Tuning a minibinder against a DUF1801 domain protein

The target is a DUF1801 domain-containing protein from Bacteroidota.

Target sequence: MKTTLEAYYTKQPEAIRECLLALKAIVLRLDARITHVRKFQIPFFYLGNRKLAFLWVNRKKLLFGFVTDKSVLPQQEGTRKRNHFETIEINPDEDIPQEYIVARLQALITLYDECDGGMCQTAYPL

Starting binder: DEYEERVREFFENATDEDFERLGWDEMEEDDEPFLLEDKNGNAWLVPAKSAEQAERRFRRALQ

A model of the two together, with the target as the first chain:
């Protein structure tokens, strides 16, 4: 069976699908460089080669994930490098917390641009 | 809910290699995520069609 990015959206129940499409639009409007692909078989957003965000429907619950890409995080001594994932649950029957999502993603985009400008190979962690 | 908290813990700690070892790149439309624990009590989400399949993938991935 062919699994495409579009298929992920179209297989969802209507309320969840409409919410997912709204979230997609919110993310893609932030920066023209943002790309949208299926990674690990779930919808991911990238800024260049860095992970930025993802969407995942699990047991009829919608999760929106913020990703701080491993390329801008401090590497722990002797350990594997990992992305930092933070998730929030989005209730499709309630208003999307758009201002919060936009603020978090804009901070990530700024961080990624600062690293590309030669500021650091690792971001200052919180 | 305990299940949802464990799911968030998995995402917060997983590396790209963990997703790959657990078979996420091969996840099919009718797979379900199964929550399994290692001997240290860490939570892992393993996509599979059954609990038995998930356990086999889990054991192989964590050898």
């Amino acid at each position: 069976m062919k699994t495409t990015l579009e298929a992920y959206y179209t297989k969802q129940p209507e309320a969840i699908r409409e919410c997912l499409l709204a979230l997609k639009a919110i993310v893609l409007r932030l920066d023209a460089r943002i790309t949208h692909v299926r990674k690990f078989q779930i919808p991911f957003f990238y800024l260049g080669n860095r992970k930025l965000a993802f969407l995942w429907v699990n047991r009829k619950k919608l999760l929106f994930g913020f990703v701080t890409d491993k390329s801008v995080l401090p590497q722990q001594e002797g350990t594997r490098k990992r992305n930092h994932f933070e998730t929030i649950e989005i209730n499709p029957d309630e208003d999307i917390p758009q201002e919060y999502i936009v603020a978090r993603l804009q901070a990530l985009i700024t961080l990624y641009d600062e690293c590309d400008g030669g500021m650091c190979q690792t971001a200052y962690p919180l | 809910d305990e299940y949802e908290e464990r799911v968030r813990e998995f995402f917060e700690n997983a590396t790209d290699e963990d997703f790959e070892r657990l078979g996420w790149d091969e996840m099919e439309e009718d797979d379900e995520p199964f929550l399994l624990e290692d001997k240290n009590g860490n939570a892992w989400l393993v996509p599979a069609k059954s609990a038995e399949q998930a356990e086999r993938r889990f054991r192989r991935a964590l050898q």

All structures here are modeled, so every binding effect is a prediction rather than a measurement.

Step 1 is F11V in the binder's first helix, where Phe11 rests against the target's Phe54, Trp56 and Phe85. At a quick look, it seems neutral for predicted binding. Valine reaches only Phe85, though a new salt bridge from binder Asp25 to target Lys39 may compensate. The starting design remains the parent sequence, the one that new mutations are made on and compared with.

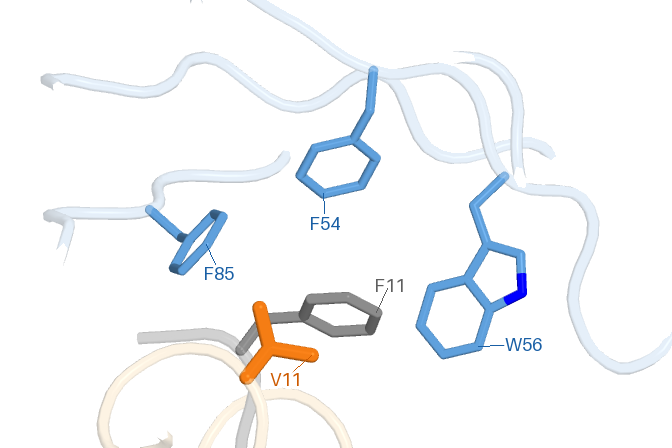
F11V beside target Phe54, Trp56 and Phe85, with the old side chain gray, the new one orange and target residues blue. Dashes in these pictures mark polar contacts in a single prediction; some don't hold up in repeat predictions, and the text doesn't count them.

Step 2 pairs E29L with P33Q. Loop residue Glu29 touches target Lys11, and Pro33, in the first strand, lies on target Trp56. Computationally, this binder compares unfavorably with the parent sequence, and it is dropped. The model finds no reliable pose. Losing an acid near lysine or putting a polar group against tryptophan could each be responsible.

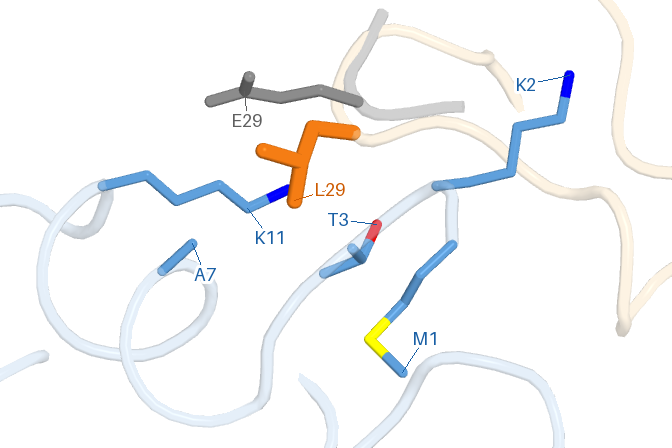
E29L near target Met1, Thr3 and Lys11.

Step 3 combines N13Y and W24I. Asn13 hydrogen-bonds to target Arg82, while Trp24, in a loop, contacts target Phe40 and Trp56. With these mutations, recognition is expected to deteriorate sharply, so neither stays. The binder's placement becomes uncertain. Isoleucine probably cannot span both target rings, but the change at Asn13 may matter too.

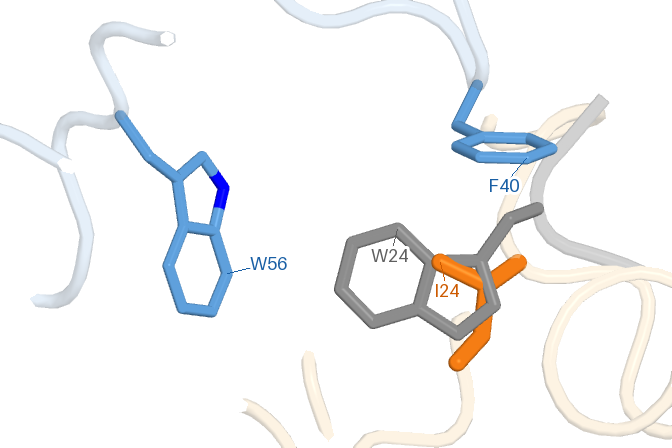
W24I overlaid on the parent pose, with target Phe40 and Trp56.

Step 4 is E12P, at a first-helix residue that only grazes target Asn83 and Phe85. The prediction against the parent sequence is far worse, and Glu12 stays. No convincing pose emerges. Proline lacks a backbone NH and probably distorts the helix right beside Phe11.

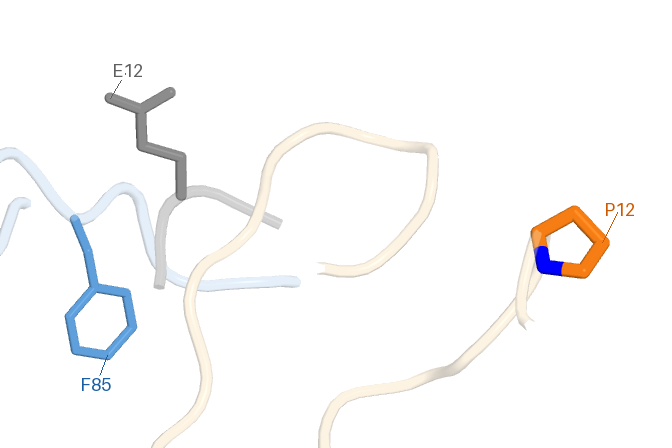
E12P overlaid on the parent pose, with target Phe85.

Step 5 makes two loop mutations, A14V and E29D. Ala14 brushes target Arg82 and Phe85, and Glu29 lies against target Lys11. The pair likely makes a tighter binder in the model, and this becomes the parent sequence. Val14 packs on Phe85, Asp29 forms salt bridges with target Lys11 and Arg38, and binder Phe11 now reaches target Thr87. Either added hydrophobic contact or a better-placed charge could explain the gain.

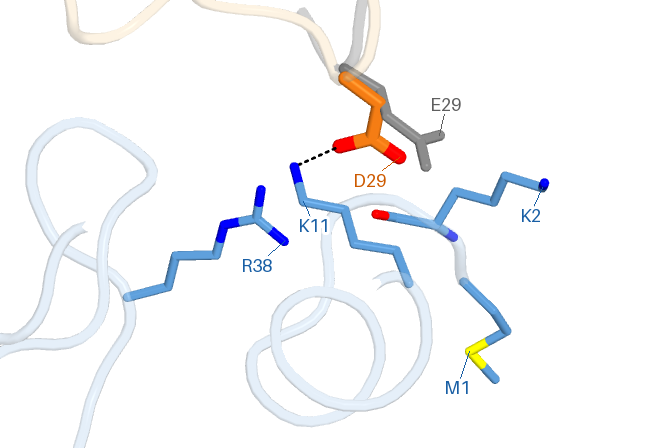
E29D among target Met1, Lys2, Lys11 and Arg38.

Step 6 tries F11V on this new background, where Phe11 contacts target Phe54, Trp56, Phe85 and Thr87. At first glance, it seems to hurt predicted binding badly, and it is discarded. The complex no longer settles into a trustworthy arrangement. This parent may lean more heavily on the ring, a reminder that a mutation tolerated in one sequence can be costly in another.

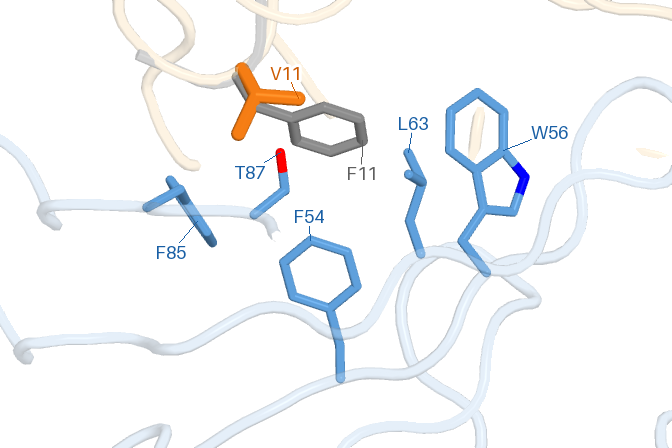
F11V overlaid on the parent pose, with target Phe54, Trp56, Phe85 and Thr87.

Step 7 introduces V14L and D25L. Val14 sits on target Phe85, and the backbone of Asp25 hydrogen-bonds to target Gln41. In the calculation, the variant compares very unfavorably with the parent sequence, which stands. With no dependable pose, the cause is open: leucine may crowd position 14 or be too greasy for the loop at 25.

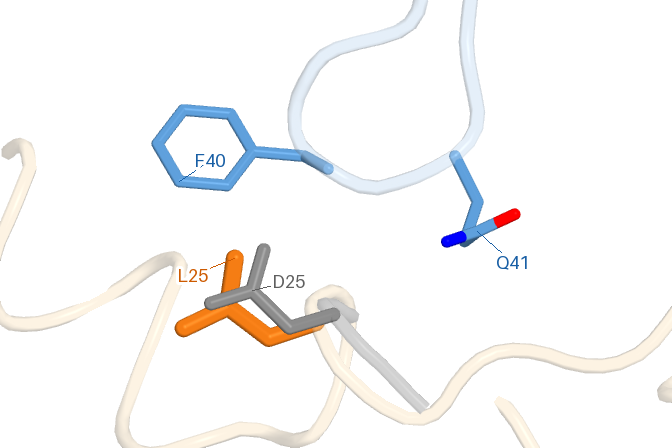
D25L overlaid on the parent pose, with target Phe40 and Gln41.

Step 8 is R8A, trimming a first-helix arginine that just skims target Thr87. Should it be made, recognition is predicted to continue essentially unaltered. Ala8 has no lasting contact, suggesting that the arginine contributes little. The parent sequence keeps Arg8.

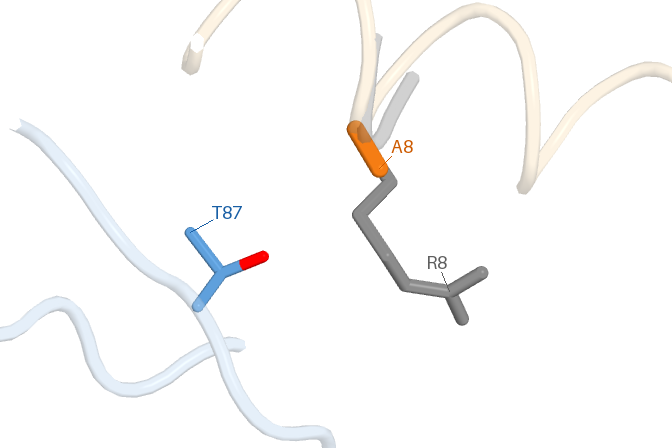
R8A near target Thr87.

Step 9 is F11W, enlarging the ring that meets target Phe54, Trp56, Phe85 and Thr87. The computed verdict against the parent sequence is better, and Trp11 is carried forward. It touches the same residues, while binder Val7 gains contact with Trp56. The broader indole probably covers this largely aromatic patch more fully.

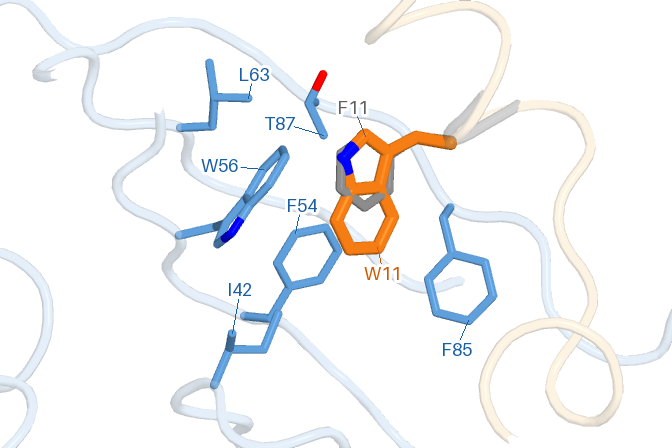
F11W among target Ile42, Phe54, Trp56, Leu63, Phe85 and Thr87.

Step 10 couples E28K with L45N. Loop residue Glu28 touches target Met1, and Leu45, in the second strand, leans on target Trp56. Together they likely make a much looser binder by prediction, and both are set aside. The docking is unresolved. Asparagine is a poor substitute for leucine against a ring, and the charge reversal may be unwelcome near the target's lysines.

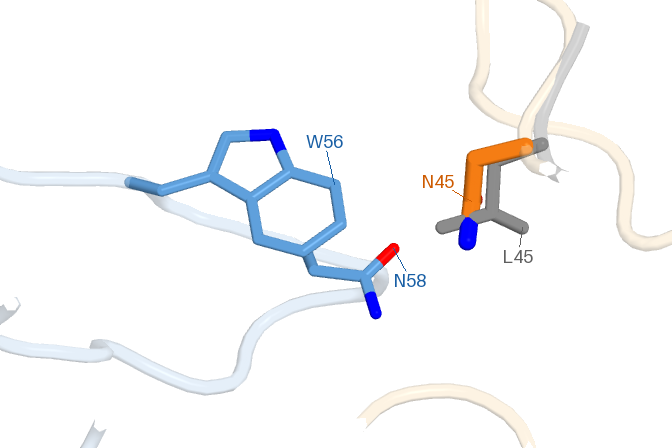
L45N beside target Trp56 and Asn58.

Step 11 brings W11F, V14D, T15W and W24S. Trp11 covers the aromatic patch, Val14 meets target Phe85, Thr15 touches target Lys81, and Trp24 spans target Phe40 and Trp56. On a quick pass, the set seems very damaging to modeled binding, and none is kept. No pose is credible. Phe11 served in earlier parents, so suspicion falls more on the others, particularly the polar replacements at 14 and 24.

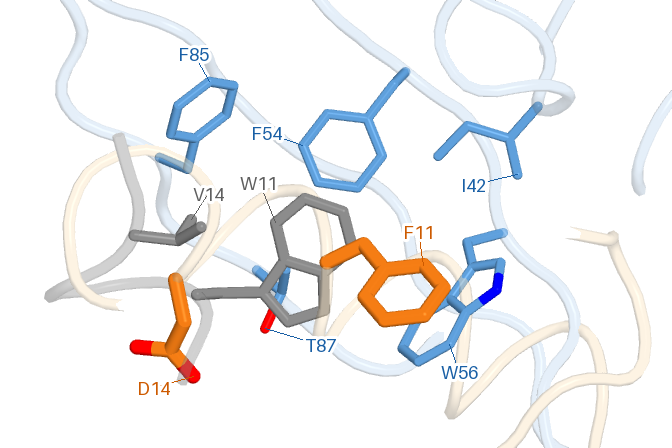
W11F and V14D overlaid on the parent pose, with target Phe54, Trp56, Phe85 and Thr87.

Step 12 tests E12N and E28H. The backbone of Glu12 hydrogen-bonds to target Lys81, and Glu28 rests on target Met1. Computationally, this variant binds comparably to the parent sequence, which is retained. Asn12 only brushes target Arg82 and Phe85, while His28 keeps the Met1 contact and bonds to its backbone. Neither acid appears essential.

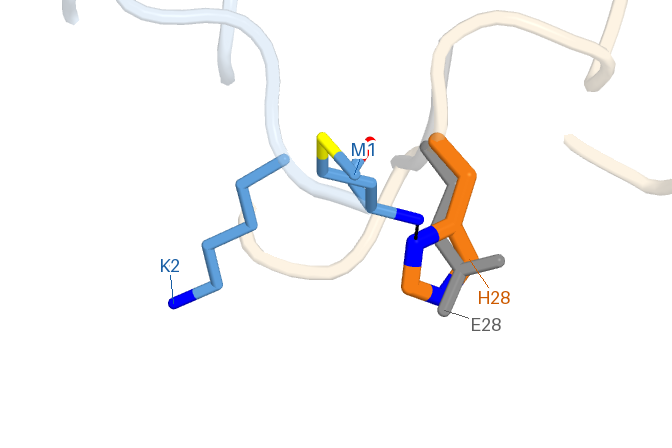
E28H next to target Met1 and Lys2.

Step 13 removes two charges with E4M and D16N. Glu4, in the first helix, forms a salt bridge with target Lys61 but sits near target Glu89. Asp16, in the second helix, pairs with target Lys51 and hydrogen-bonds to target Asn83. With both mutations, predicted recognition falls steeply, and the acids stay. Met4 packs on Lys61 and Leu63, and Asn16 keeps the Asn83 bond, but both salt bridges vanish, which plausibly explains the drop.

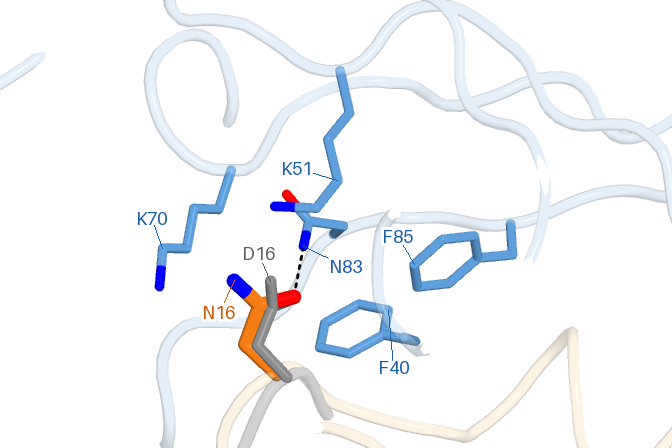
D16N near target Lys51, Lys70 and Asn83.

Step 14 gathers R8Y, E12G, V14M and D29E. Arg8 has no stable partner, the Glu12 backbone bonds to target Lys81, Val14 contacts target Phe85, and Asp29 forms a salt bridge with target Lys11. The model's verdict is far worse than the parent sequence, so the set is dropped. Tyr8, Gly12 and Met14 merely graze the target, Glu29 touches Thr3 and Lys11 without the salt bridge, and binder Trp24 loses target Trp56. The damage may well be shared.

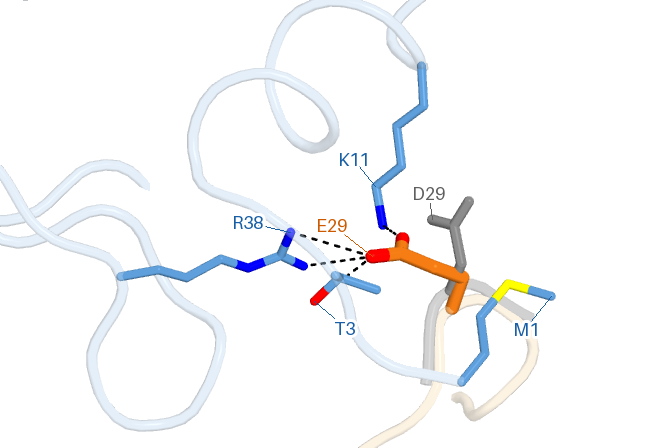
D29E among target Met1, Thr3, Lys11 and Arg38.

Step 15 joins D16E and P33Y. Asp16 engages target Lys51 and Asn83, while Pro33 now scarcely reaches target Trp56 and Asn58. The pair likely gives tighter modeled binding, and it enters the parent sequence. Glu16 keeps the Lys51 salt bridge and extends to target Phe40. Tyr33 packs on Trp56 and Asn58 and hydrogen-bonds to Trp56. Both seem to profit from longer reach, though their contributions cannot be separated.

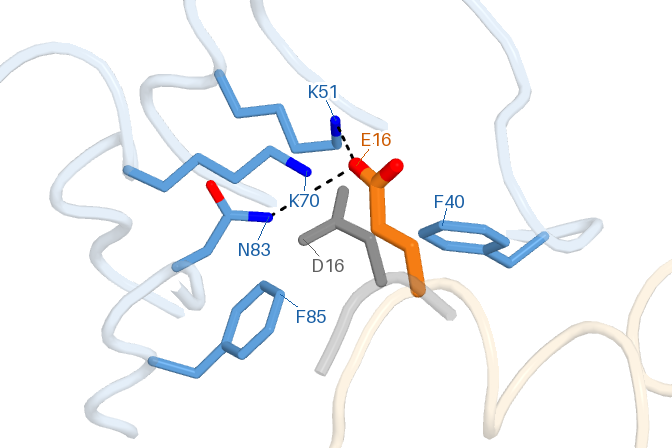
D16E with target Phe40, Lys51, Asn83 and Phe85.

Step 16 places two tryptophans, E4W and Y33W. Glu4 pairs with target Lys61, and Tyr33 both contacts and hydrogen-bonds to target Trp56. A quick check suggests this hurts predicted binding, and neither is adopted. Trp4 lies against target Asn58, Arg59 and Lys61, and Trp33 still meets Trp56 and Asn58. Extra bulk apparently fails to replace the lost salt bridge and hydrogen bond.

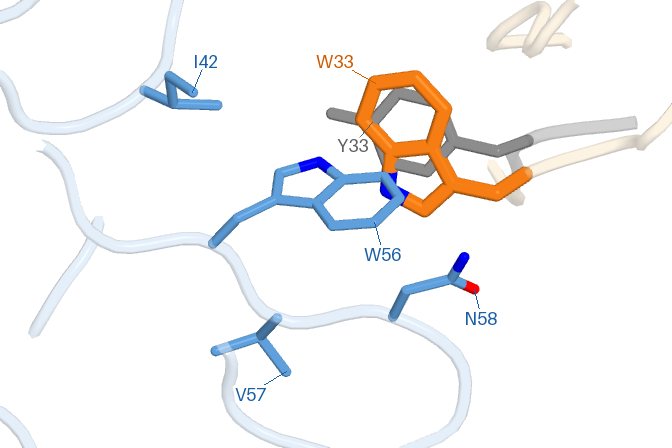
Y33W beside target Trp56, Val57 and Asn58.

Step 17 makes Y3E and E4D near the start of the first helix. Tyr3 hydrogen-bonds to target Asn58 and rests on target Arg59, while Glu4 pairs with target Lys61. The computed binding is comparable to that of the parent sequence, which carries on unchanged. Glu3 has no steady partner, but Asp4 preserves the salt bridge. That charge pair may matter more than the tyrosine's contacts.

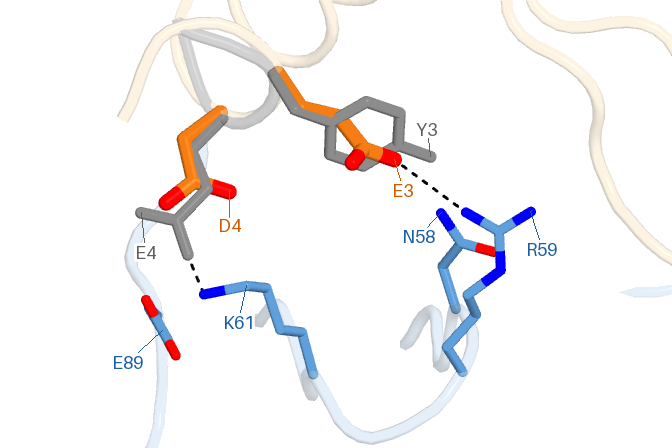
Y3E and E4D near target Asn58, Arg59, Lys61 and Glu89.

Step 18 is E16Y, replacing the acid that lies on target Phe40 and pairs with target Lys51. If it is made, recognition is expected to deteriorate, so Glu16 stays. Tyrosine packs on both residues but cannot form the salt bridge. This single mutation is the clearest sign that position 16 favors a negative charge.

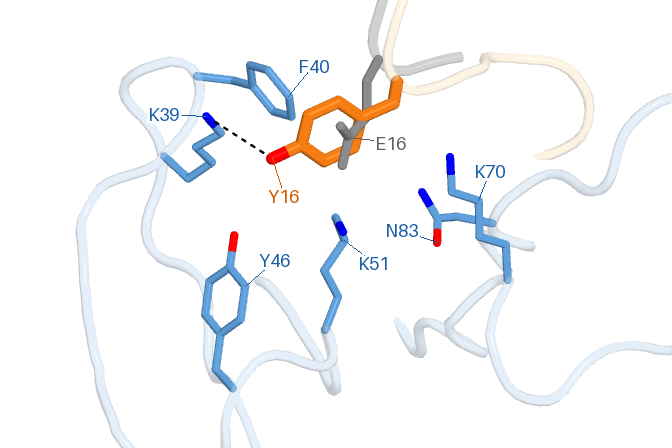
E16Y near target Phe40, Lys51 and Asn83.

Step 19 comprises E12A, F19M, D25E and N42R. Glu12 skims target Arg82 and Phe85, second-helix Phe19 contacts target Phe40 and Phe85, the Asp25 backbone bonds to target Gln41, and second-strand Asn42 has no regular partner. The prediction against the parent sequence is better, and all four are kept. Glu25 adds a salt bridge to target Lys39, packing on Lys39 and Phe40, and hydrogen bonds involving Lys2 and the Phe40 backbone. The Ala12 backbone bonds to Arg82, Met19 retains Phe40 while binder Glu16 picks up Phe85, and Arg42 makes no steady contact. Glu25 is a plausible driver, but it is never tested alone.

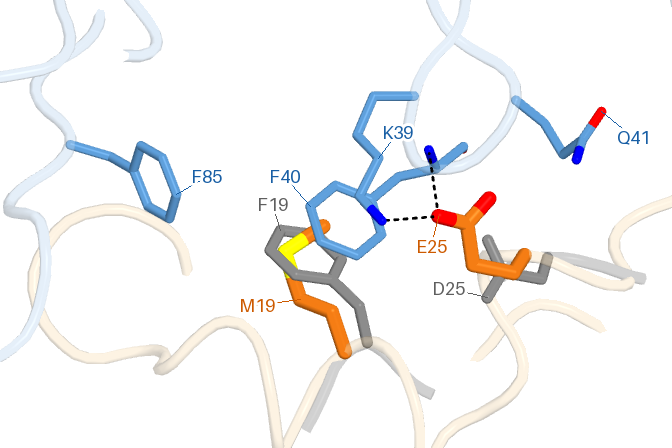
D25E and F19M with target Lys39, Phe40, Gln41 and Phe85.

That variant is the best design overall, predicted to bind far better than the start, with a confidently modeled interface.

Final binder: DEYEERVREFWANVTEEDMERLGWEEMEDDDEYFLLEDKNGRAWLVPAKSAEQAERRFRRALQ

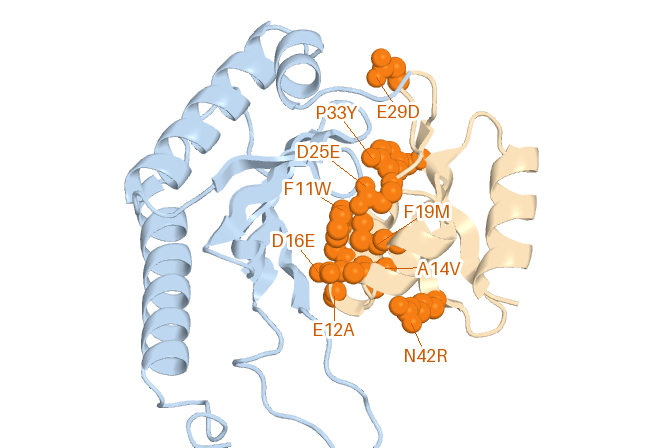
The final complex, with the target pale blue, the binder pale orange and side chains that differ from the start as orange spheres.

For this target, the predictions favor broad hydrophobic coverage of its exposed rings. Binder position 11 does best with tryptophan, lying across target Phe54, Trp56, Phe85 and Thr87. Binder Val7, Trp24, Tyr33 and Leu45 surround Trp56, Val14 meets Phe85, and Met19 and Trp24 cover Phe40. Support for these neighboring choices comes from contacts and combined mutations, so it is less direct.

Around that core, the models favor acids facing the target's lysines: glutamate at binder position 16 for Lys51, glutamate at 25 for Lys39, and either acid at 4 for Lys61. Aspartate appears to suit 29, which ends up against target Met1 and Thr3. Positions 3, 8 and 28 look more forgiving. The predictions argue against proline at 12, shrinking the rings at 11 or 24, putting polar residues at 14 or 45, and trading a salt bridge for bulk.